# Shaping a nanobody against NrdH-redoxin

NrdH-redoxin is a small bacterial redox protein. The site considered here spans helices and loops, mixing acidic side chains with tryptophans and valines.

Target sequence: MLNLYCATWCPDCKATVAYLNDKKISYNYIDIEKQPEDIVQKVVEVNGGDDWSVPTFENNGKWIGGQNFSKNKIPEYLKEIGI

Starting nanobody (VHH): QVQLQESGGGLVQAGGSLRLSCAASGSIFRFSPRGWYRQAPGKEREFVAGISYFGRTLYADSVKGRFTISRDNAKNTVYLQMNSLKPEDTAVYYCAVPRPGRRFSVSRFISNPAYWGQGTQVTVSS

Folding the sequences together gives this model.
Amino acid sequence: MLNLYCATWCPDCKATVAYLNDKKISYNYIDIEKQPEDIVQKVVEVNGGDDWSVPTFENNGKWIGGQNFSKNKIPEYLKEIGI
Amino acid sequence: QVQLQESGGGLVQAGGSLRLSCAASGSIFRFSPRGWYRQAPGKEREFVAGISYFGRTLYADSVKGRFTISRDNAKNTVYLQMNSLKPEDTAVYYCAVPRPGRRFSVSRFISNPAYWGQGTQVTVSS
Repeated sequence: MLNLYCATWCPDCKATVAYLNDKKISYNYIDIEKQPEDIVQKVVEVNGGDDWSVPTFENNGKWIGGQNFSKNKIPEYLKEIGI
Repeated sequence: QVQLQESGGGLVQAGGSLRLSCAASGSIFRFSPRGWYRQAPGKEREFVAGISYFGRTLYADSVKGRFTISRDNAKNTVYLQMNSLKPEDTAVYYCAVPRPGRRFSVSRFISNPAYWGQGTQVTVSS
């Protein structure tokens, strides 16, 4: 199942949620502002180790970070992680 | 609405030390990076130091080895320890938080700070 790491104030996260809802794709919304530090550190590592970026996508241990996010590429991101 | 309040500025002799503090309040982005800028009279505001939530730091070349940025995440406070001060360090020092977007990174301080404190004056005499 898709785990979507996001922040409620992030426009790219809002666009991603709108896309997933429109396509009726099931996902867990994970608010990064509410996570324990070890979870946020994992998101930092996925995004290259400097700091975190959102949206960050995860499915079955496959990750795509938000560093180079483009909303037009959401279908490609989902395909890469097995959605 | 982030509120930033700097303190710890003052007059110090060359070679001396000062420690600046910046407390954040209001709508705080829990994992945001924090930074320091300075502005000398007649000059543009320049980046001094930045720190990520998890402690990764970035320094301007002019202050490397003399200044240390740190943060206390529980108190939402960032510090700048300034050692071996020179007259060239005389400036108003500003605490900064970058504008929220799709990522927070200390490298963003160079291109896109969004919120500033009122500043605290540091004067280094010969």

All structures and outcomes here are computed, with effects on binding estimated from predicted complexes rather than measured. Each variant is made from the template, the best design so far, and compared with it. Residues are numbered sequentially along each chain, without an antibody numbering scheme, and mutations always refer to the binder.

## 1. F31Y + P100V

What happens when CDR1 gains a hydroxyl through F31Y and CDR3 trades proline for valine through P100V? The variant comes out ahead in the prediction and becomes the template.

Binder F31 lay against target E33, V40 and W52. Tyrosine keeps these neighbours, adds E37 and hydrogen-bonds to the backbone of Q35 and E37, while its own backbone bonds to E33 and W52. Binder V100 extends proline's contact with target W9 to C10, W52 and V54. Elsewhere, binder S32 gains hydrogen bonds to target E33, though binder R102 and R103 give up some contacts. Both the anchored hydroxyl and the broader nonpolar packing may help, but their effects cannot be separated.

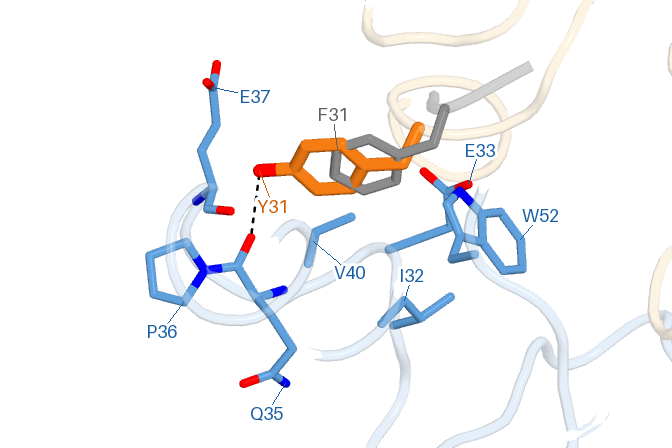
F31Y, with the old side chain gray, the new one orange, and target residues including E33, Q35, E37, V40 and W52 blue. Dashes in these pictures mark polar contacts in a single prediction; the discussion ignores those that don't recur across predictions.

## 2. S52V + G101F

Does adding nonpolar bulk with S52V in CDR2 and G101F in CDR3 help? This pair scores below the template.

Valine touches target D51, as serine did. Binder G101 only grazed the target, whereas phenylalanine rests against target W9, C10 and P11 and makes a backbone hydrogen bond to S53. However, the nanobody shifts. Binder F29 gains contacts, while R30 and Y31 lose their backbone bonds to target E33. The new packing may not repay that loosening of CDR1.

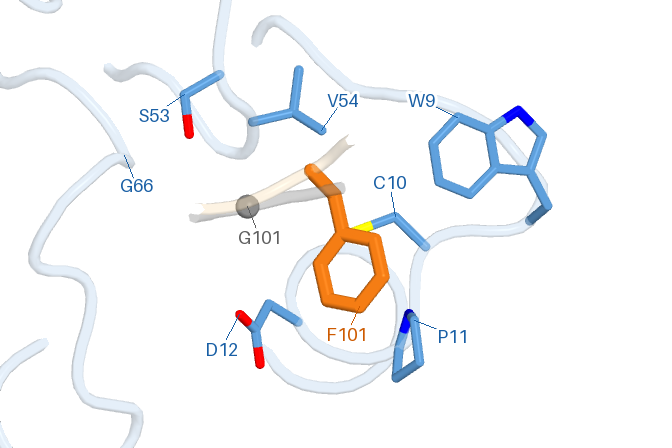
G101F beside target W9, C10, P11 and S53.

## 3. S52V + R56K

How does S52V fare alongside R56K, which keeps a positive charge in CDR2? The variant underperforms in silico.

Locally, little changes: valine still meets target D51, and lysine preserves arginine's salt bridge to target D50. Yet binder R30 and Y31 again lose their backbone bonds to target E33, even as binder F29 and R99 gain packing. The cost may therefore lie away from the mutated residues.

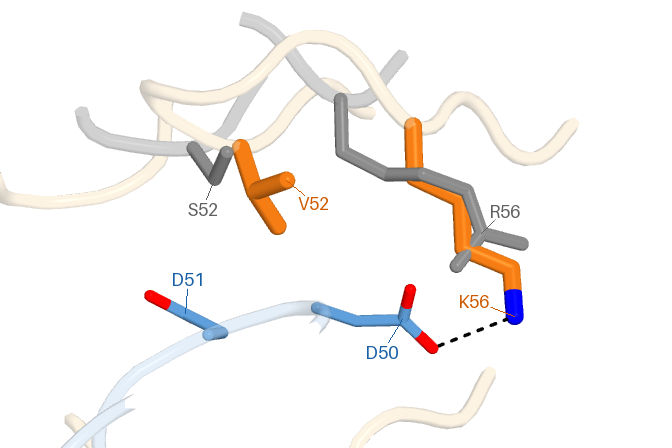
S52V + R56K next to target D50 and D51.

## 4. Y31W + S52L

Is there room for the larger side chains of Y31W + S52L? The variant falls far behind in the prediction, with no reliable placement on the target.

Binder Y31 hydrogen-bonded to the backbone of target Q35 and E37, and binder S52 sat against target D51. Tryptophan lacks tyrosine's hydroxyl, and leucine brings a greasy group toward a carboxylate. Either could be responsible.

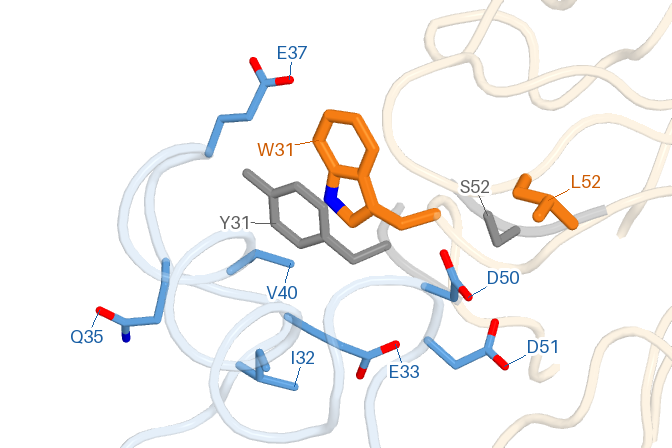
Y31W + S52L with target E33, Q35, E37, D50 and D51.

## 5. R30G + R103F

What if two arginines are replaced, through R30G in CDR1 and R103F in CDR3? The result scores far below the template.

Binder R30 formed a salt bridge with target E37 and a backbone bond to E33. Binder R103 lay along target Q67 and hydrogen-bonded to N68. The new complex is too uncertain to read, but removing two positive charges plausibly weakens predicted binding to this acidic site, and glycine may also loosen CDR1.

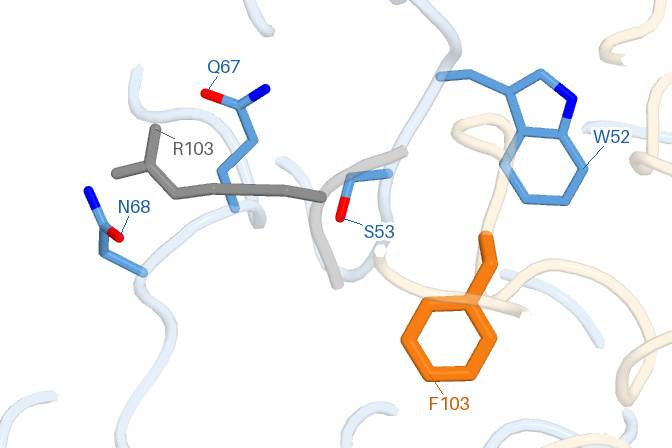
R103F near target Q67 and N68, with the variant overlaid on the template's pose.

## 6. S32F + Y53R

Does the site favor a ring in CDR1 and an added charge in CDR2, as in S32F + Y53R? This variant underperforms badly in silico and finds no dependable binding position.

Binder S32 hydrogen-bonded to target E33, which a phenylalanine side chain cannot do. Binder Y53 offered target E37 both packing and a hydrogen bond. Arginine could pair with that glutamate in principle, but any such benefit fails to rescue this combination.

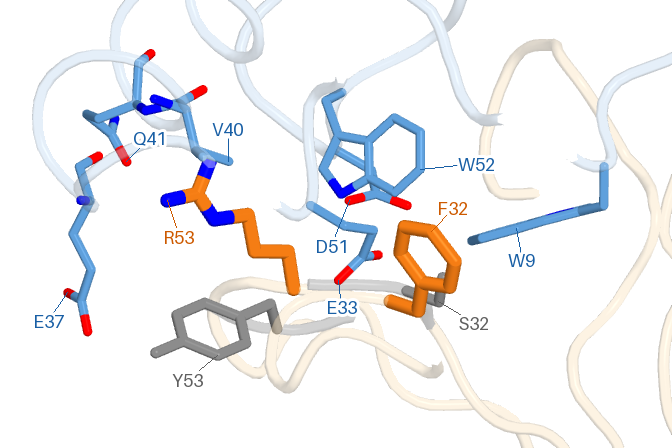
S32F + Y53R near target W9, E33, E37 and W52, superimposed on the template's pose.

## 7. S52V

What does S52V do by itself? It comes out far behind in the prediction, leaving the docking uncertain.

Binder S52 lies against target D51. A small hydroxyl group probably suits that charged neighbour better than a branched hydrocarbon does. The contacts do not explain why valine alone fares worse than it did with G101F or R56K.

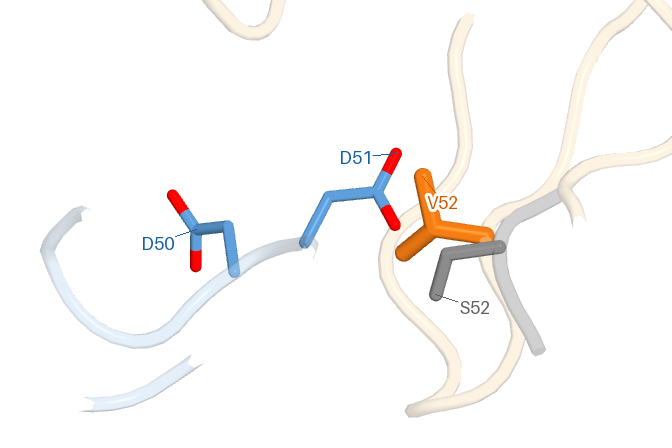
S52V beside target D50 and D51.

## 8. S32L + F104Y

What comes of removing a hydroxyl with S32L and adding one with F104Y? The pair scores far below the template, and no trustworthy complex emerges.

Leucine cannot reproduce the side-chain hydrogen bond from binder S32 to target E33. In CDR3, binder F104 rested against target D50 and D51, where tyrosine might donate a hydrogen bond but would also need more space. Neither mutation can be singled out.

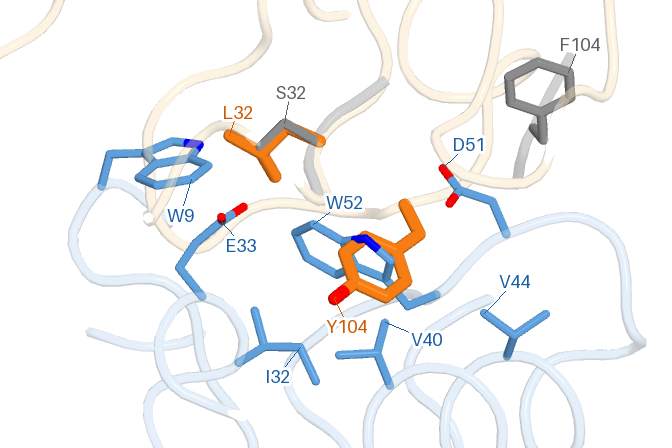
S32L + F104Y placed on the template's pose, with target W9, E33, D51 and W52.

## 9. Y31W + R103Q

How does Y31W behave when paired with R103Q? In silico it underperforms by a wide margin, without a convincing fit.

Glutamine can still form hydrogen bonds, but it is shorter than binder R103, which reached target Q67 and N68, and it is uncharged. Tryptophan again removes the hydroxyl suited to the backbone of target Q35 and E37. Both Y31W variants fare poorly, which suggests a preference for tyrosine without isolating it.

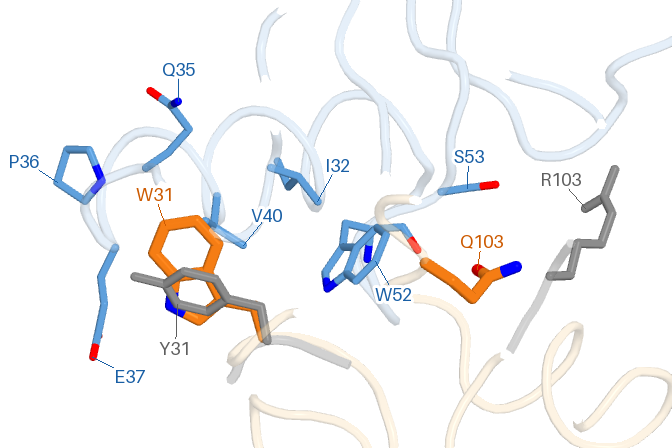
Y31W + R103Q overlaid on the template's pose, with target Q35, E37, V40 and W52.

## 10. Y53W + R56H

Can CDR2 make use of the different rings in Y53W + R56H? The prediction puts this variant far behind, with its position unresolved.

Binder Y53 hydrogen-bonded to target E37, and binder R56 formed a salt bridge with target D50. Tryptophan holds its hydrogen-bond donor in a different place, while histidine is shorter than arginine and mostly neutral. Both acids may thus lose a partner.

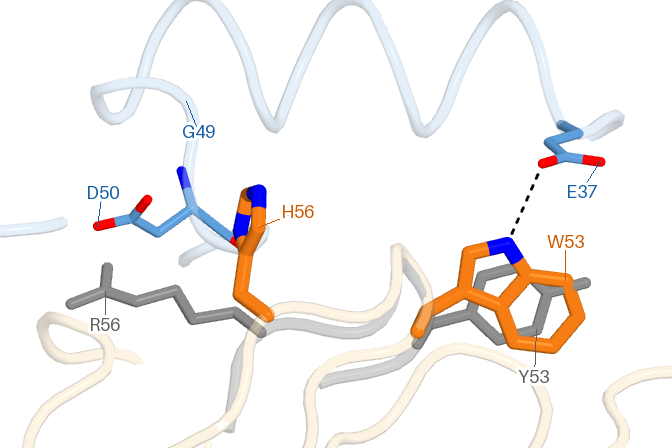
Y53W + R56H with target E37, G49 and D50.

## 11. F29R + F104R

Does an acidic site reward the extra positive charge of F29R + F104R? The variant scores far below the template and cannot be placed with confidence.

Binder F29 only brushed target E33, whereas binder F104 leaned on target D50 and D51. Arginine looks complementary in both places, but the phenyl rings may provide a shape or loop support that charge cannot replace.

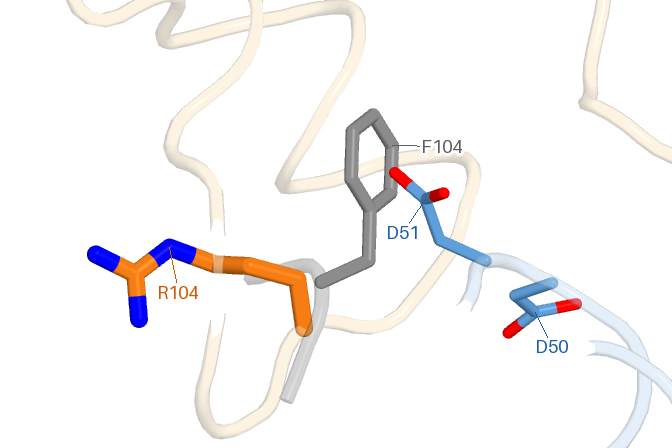
F104R beside target D50 and D51.

## 12. I28V + S32H

What follows from trimming one CDR1 side chain with I28V and enlarging another with S32H? The variant outperforms the template in silico, and both mutations are carried forward.

Binder I28 touched target W9, while valine has no consistent target contact. Histidine keeps a hydrogen bond to target E33, as serine had, and adds packing against target E33 and W52. Binder S52 also gains a hydrogen bond to the backbone of target D50. Unlike the phenylalanine and leucine tried earlier, histidine combines bulk with polarity. That may explain the gain, although I28V could contribute.

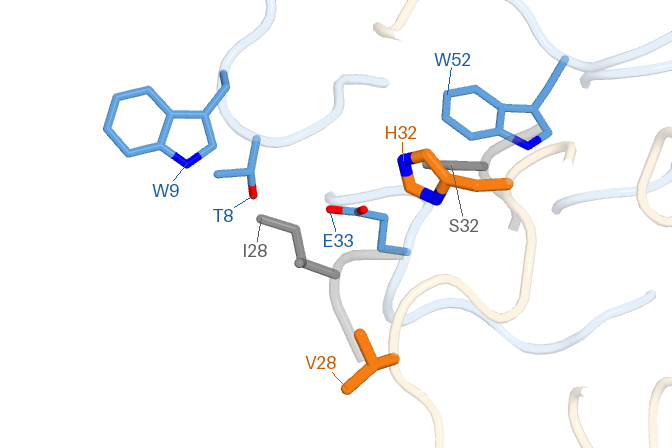
I28V + S32H with target T8, W9, E33 and W52.

## 13. R102N + R103P

How does CDR3 respond to R102N + R103P? The variant lands far behind the new template in the prediction, with no credible arrangement of the complex.

Binder R102 formed a salt bridge with target D12, lay against Q67 and hydrogen-bonded with S53 and the F69 backbone. Binder R103 bonded to target N68. Asparagine lacks arginine's reach and charge, and proline constrains the backbone, so this network probably cannot survive.

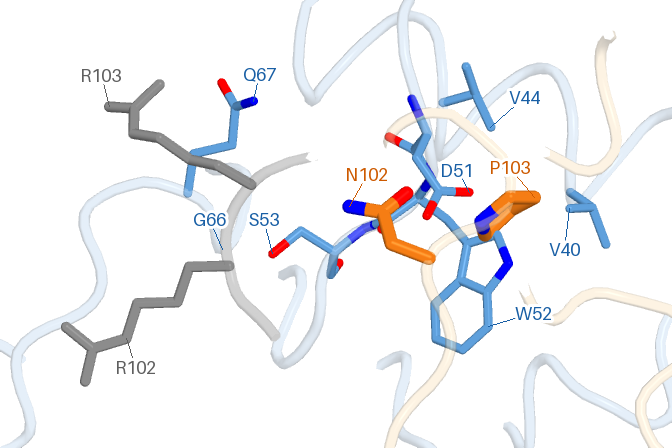
R102N + R103P superimposed on the template's pose, near target W52, S53, G66 and Q67.

## 14. A114L

Does lengthening a side chain near the end of CDR3 with A114L matter? This variant scores above the template and replaces it.

Alanine had no lasting contact with the target, but leucine reaches target W9. Binder H32 also gains a hydrogen bond to that tryptophan. Here the gain belongs to a single mutation, probably because leucine covers part of the broad nonpolar ring and helps settle it against CDR1.

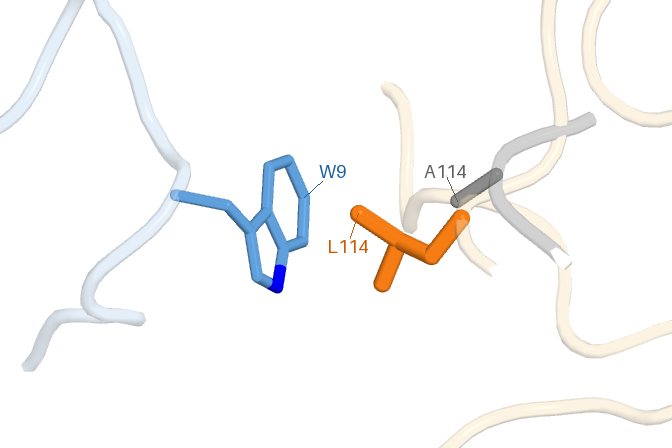
A114L beside target W9.

## 15. F54H

Can one ring stand in for another through F54H in CDR2? The variant underperforms severely in silico, and its docking is unreliable.

Binder F54 covered target E37, V40, Q41 and V44 along a helix. Histidine is smaller and more polar, so it is probably a poor match for the two valines at this patch.

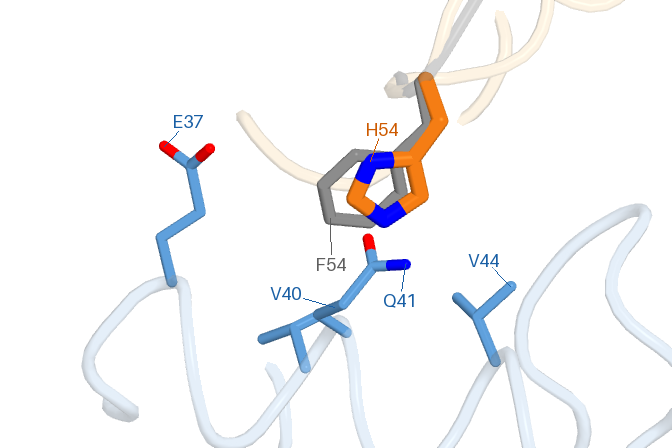
F54H overlaid on the template's pose, with target E37, V40, Q41 and V44.

## 16. S52M

Does the flexible, unbranched side chain of S52M suit CDR2? It scores far below the template.

Methionine keeps serine's contact with target D51, but binder F104 loses its own contact there. The hydrogen bonds from binder G101 to target S53 and from binder R103 to target N68 also disappear. The longer side chain seems to disturb CDR3, consistent with limited room at a position where variants carrying valine or leucine also fell behind.

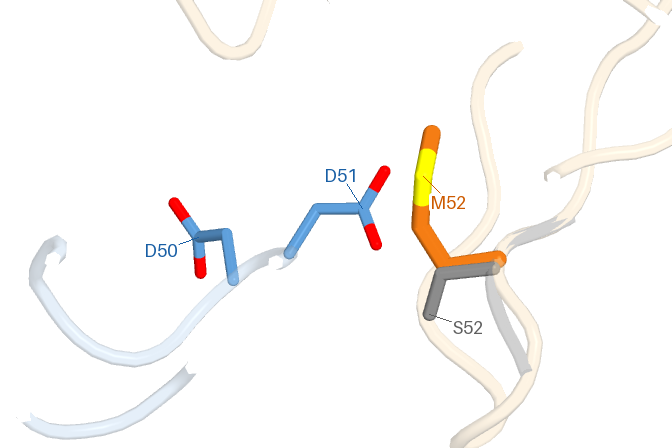
S52M next to target D50 and D51.

## What the predictions favor

The best design carries I28V + F31Y + S32H + P100V + A114L. It comes out far ahead of the starting nanobody, with a confidently predicted interface.

Final sequence: QVQLQESGGGLVQAGGSLRLSCAASGSVFRYHPRGWYRQAPGKEREFVAGISYFGRTLYADSVKGRFTISRDNAKNTVYLQMNSLKPEDTAVYYCAVPRVGRRFSVSRFISNPLYWGQGTQVTVSS

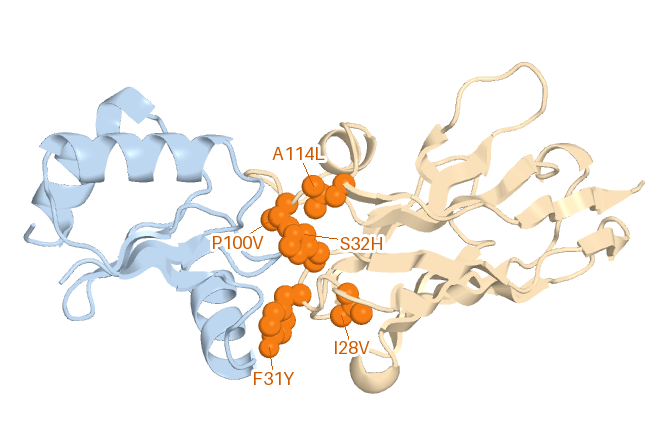
The final complex, with the target pale blue, the binder pale orange and the mutated side chains as orange spheres.

In CDR1, the predictions favor rings that both pack and hydrogen-bond. Binder Y31 reaches the backbone of target Q35 and E37, and binder H32 engages target W9, E33 and W52. The backbone of binder residues 30 to 32 holds target E33. Around target W9, aliphatic side chains are favored at binder positions 100 and 114, though only L114 was tested alone.

CDR2 is best served by a small polar residue at 52, tyrosine at 53 facing target E37, and hydrophobic phenylalanine at 54 over target V40 and V44. Binder arginines R56, R102 and R108 pair with target D50, D12 and D51, respectively. Binder R103 bonds to target N68, and binder F104 lays its ring against target D50 and D51.

The clearest things to avoid are larger nonpolar residues at binder position 52 and histidine at 54. Paired mutations also caution against tryptophan at 31, purely nonpolar residues at 32, removing interface arginines, and trading aromatic rings for extra charge. Added packing is favored when it leaves the hydrogen bonds around target E33 largely in place.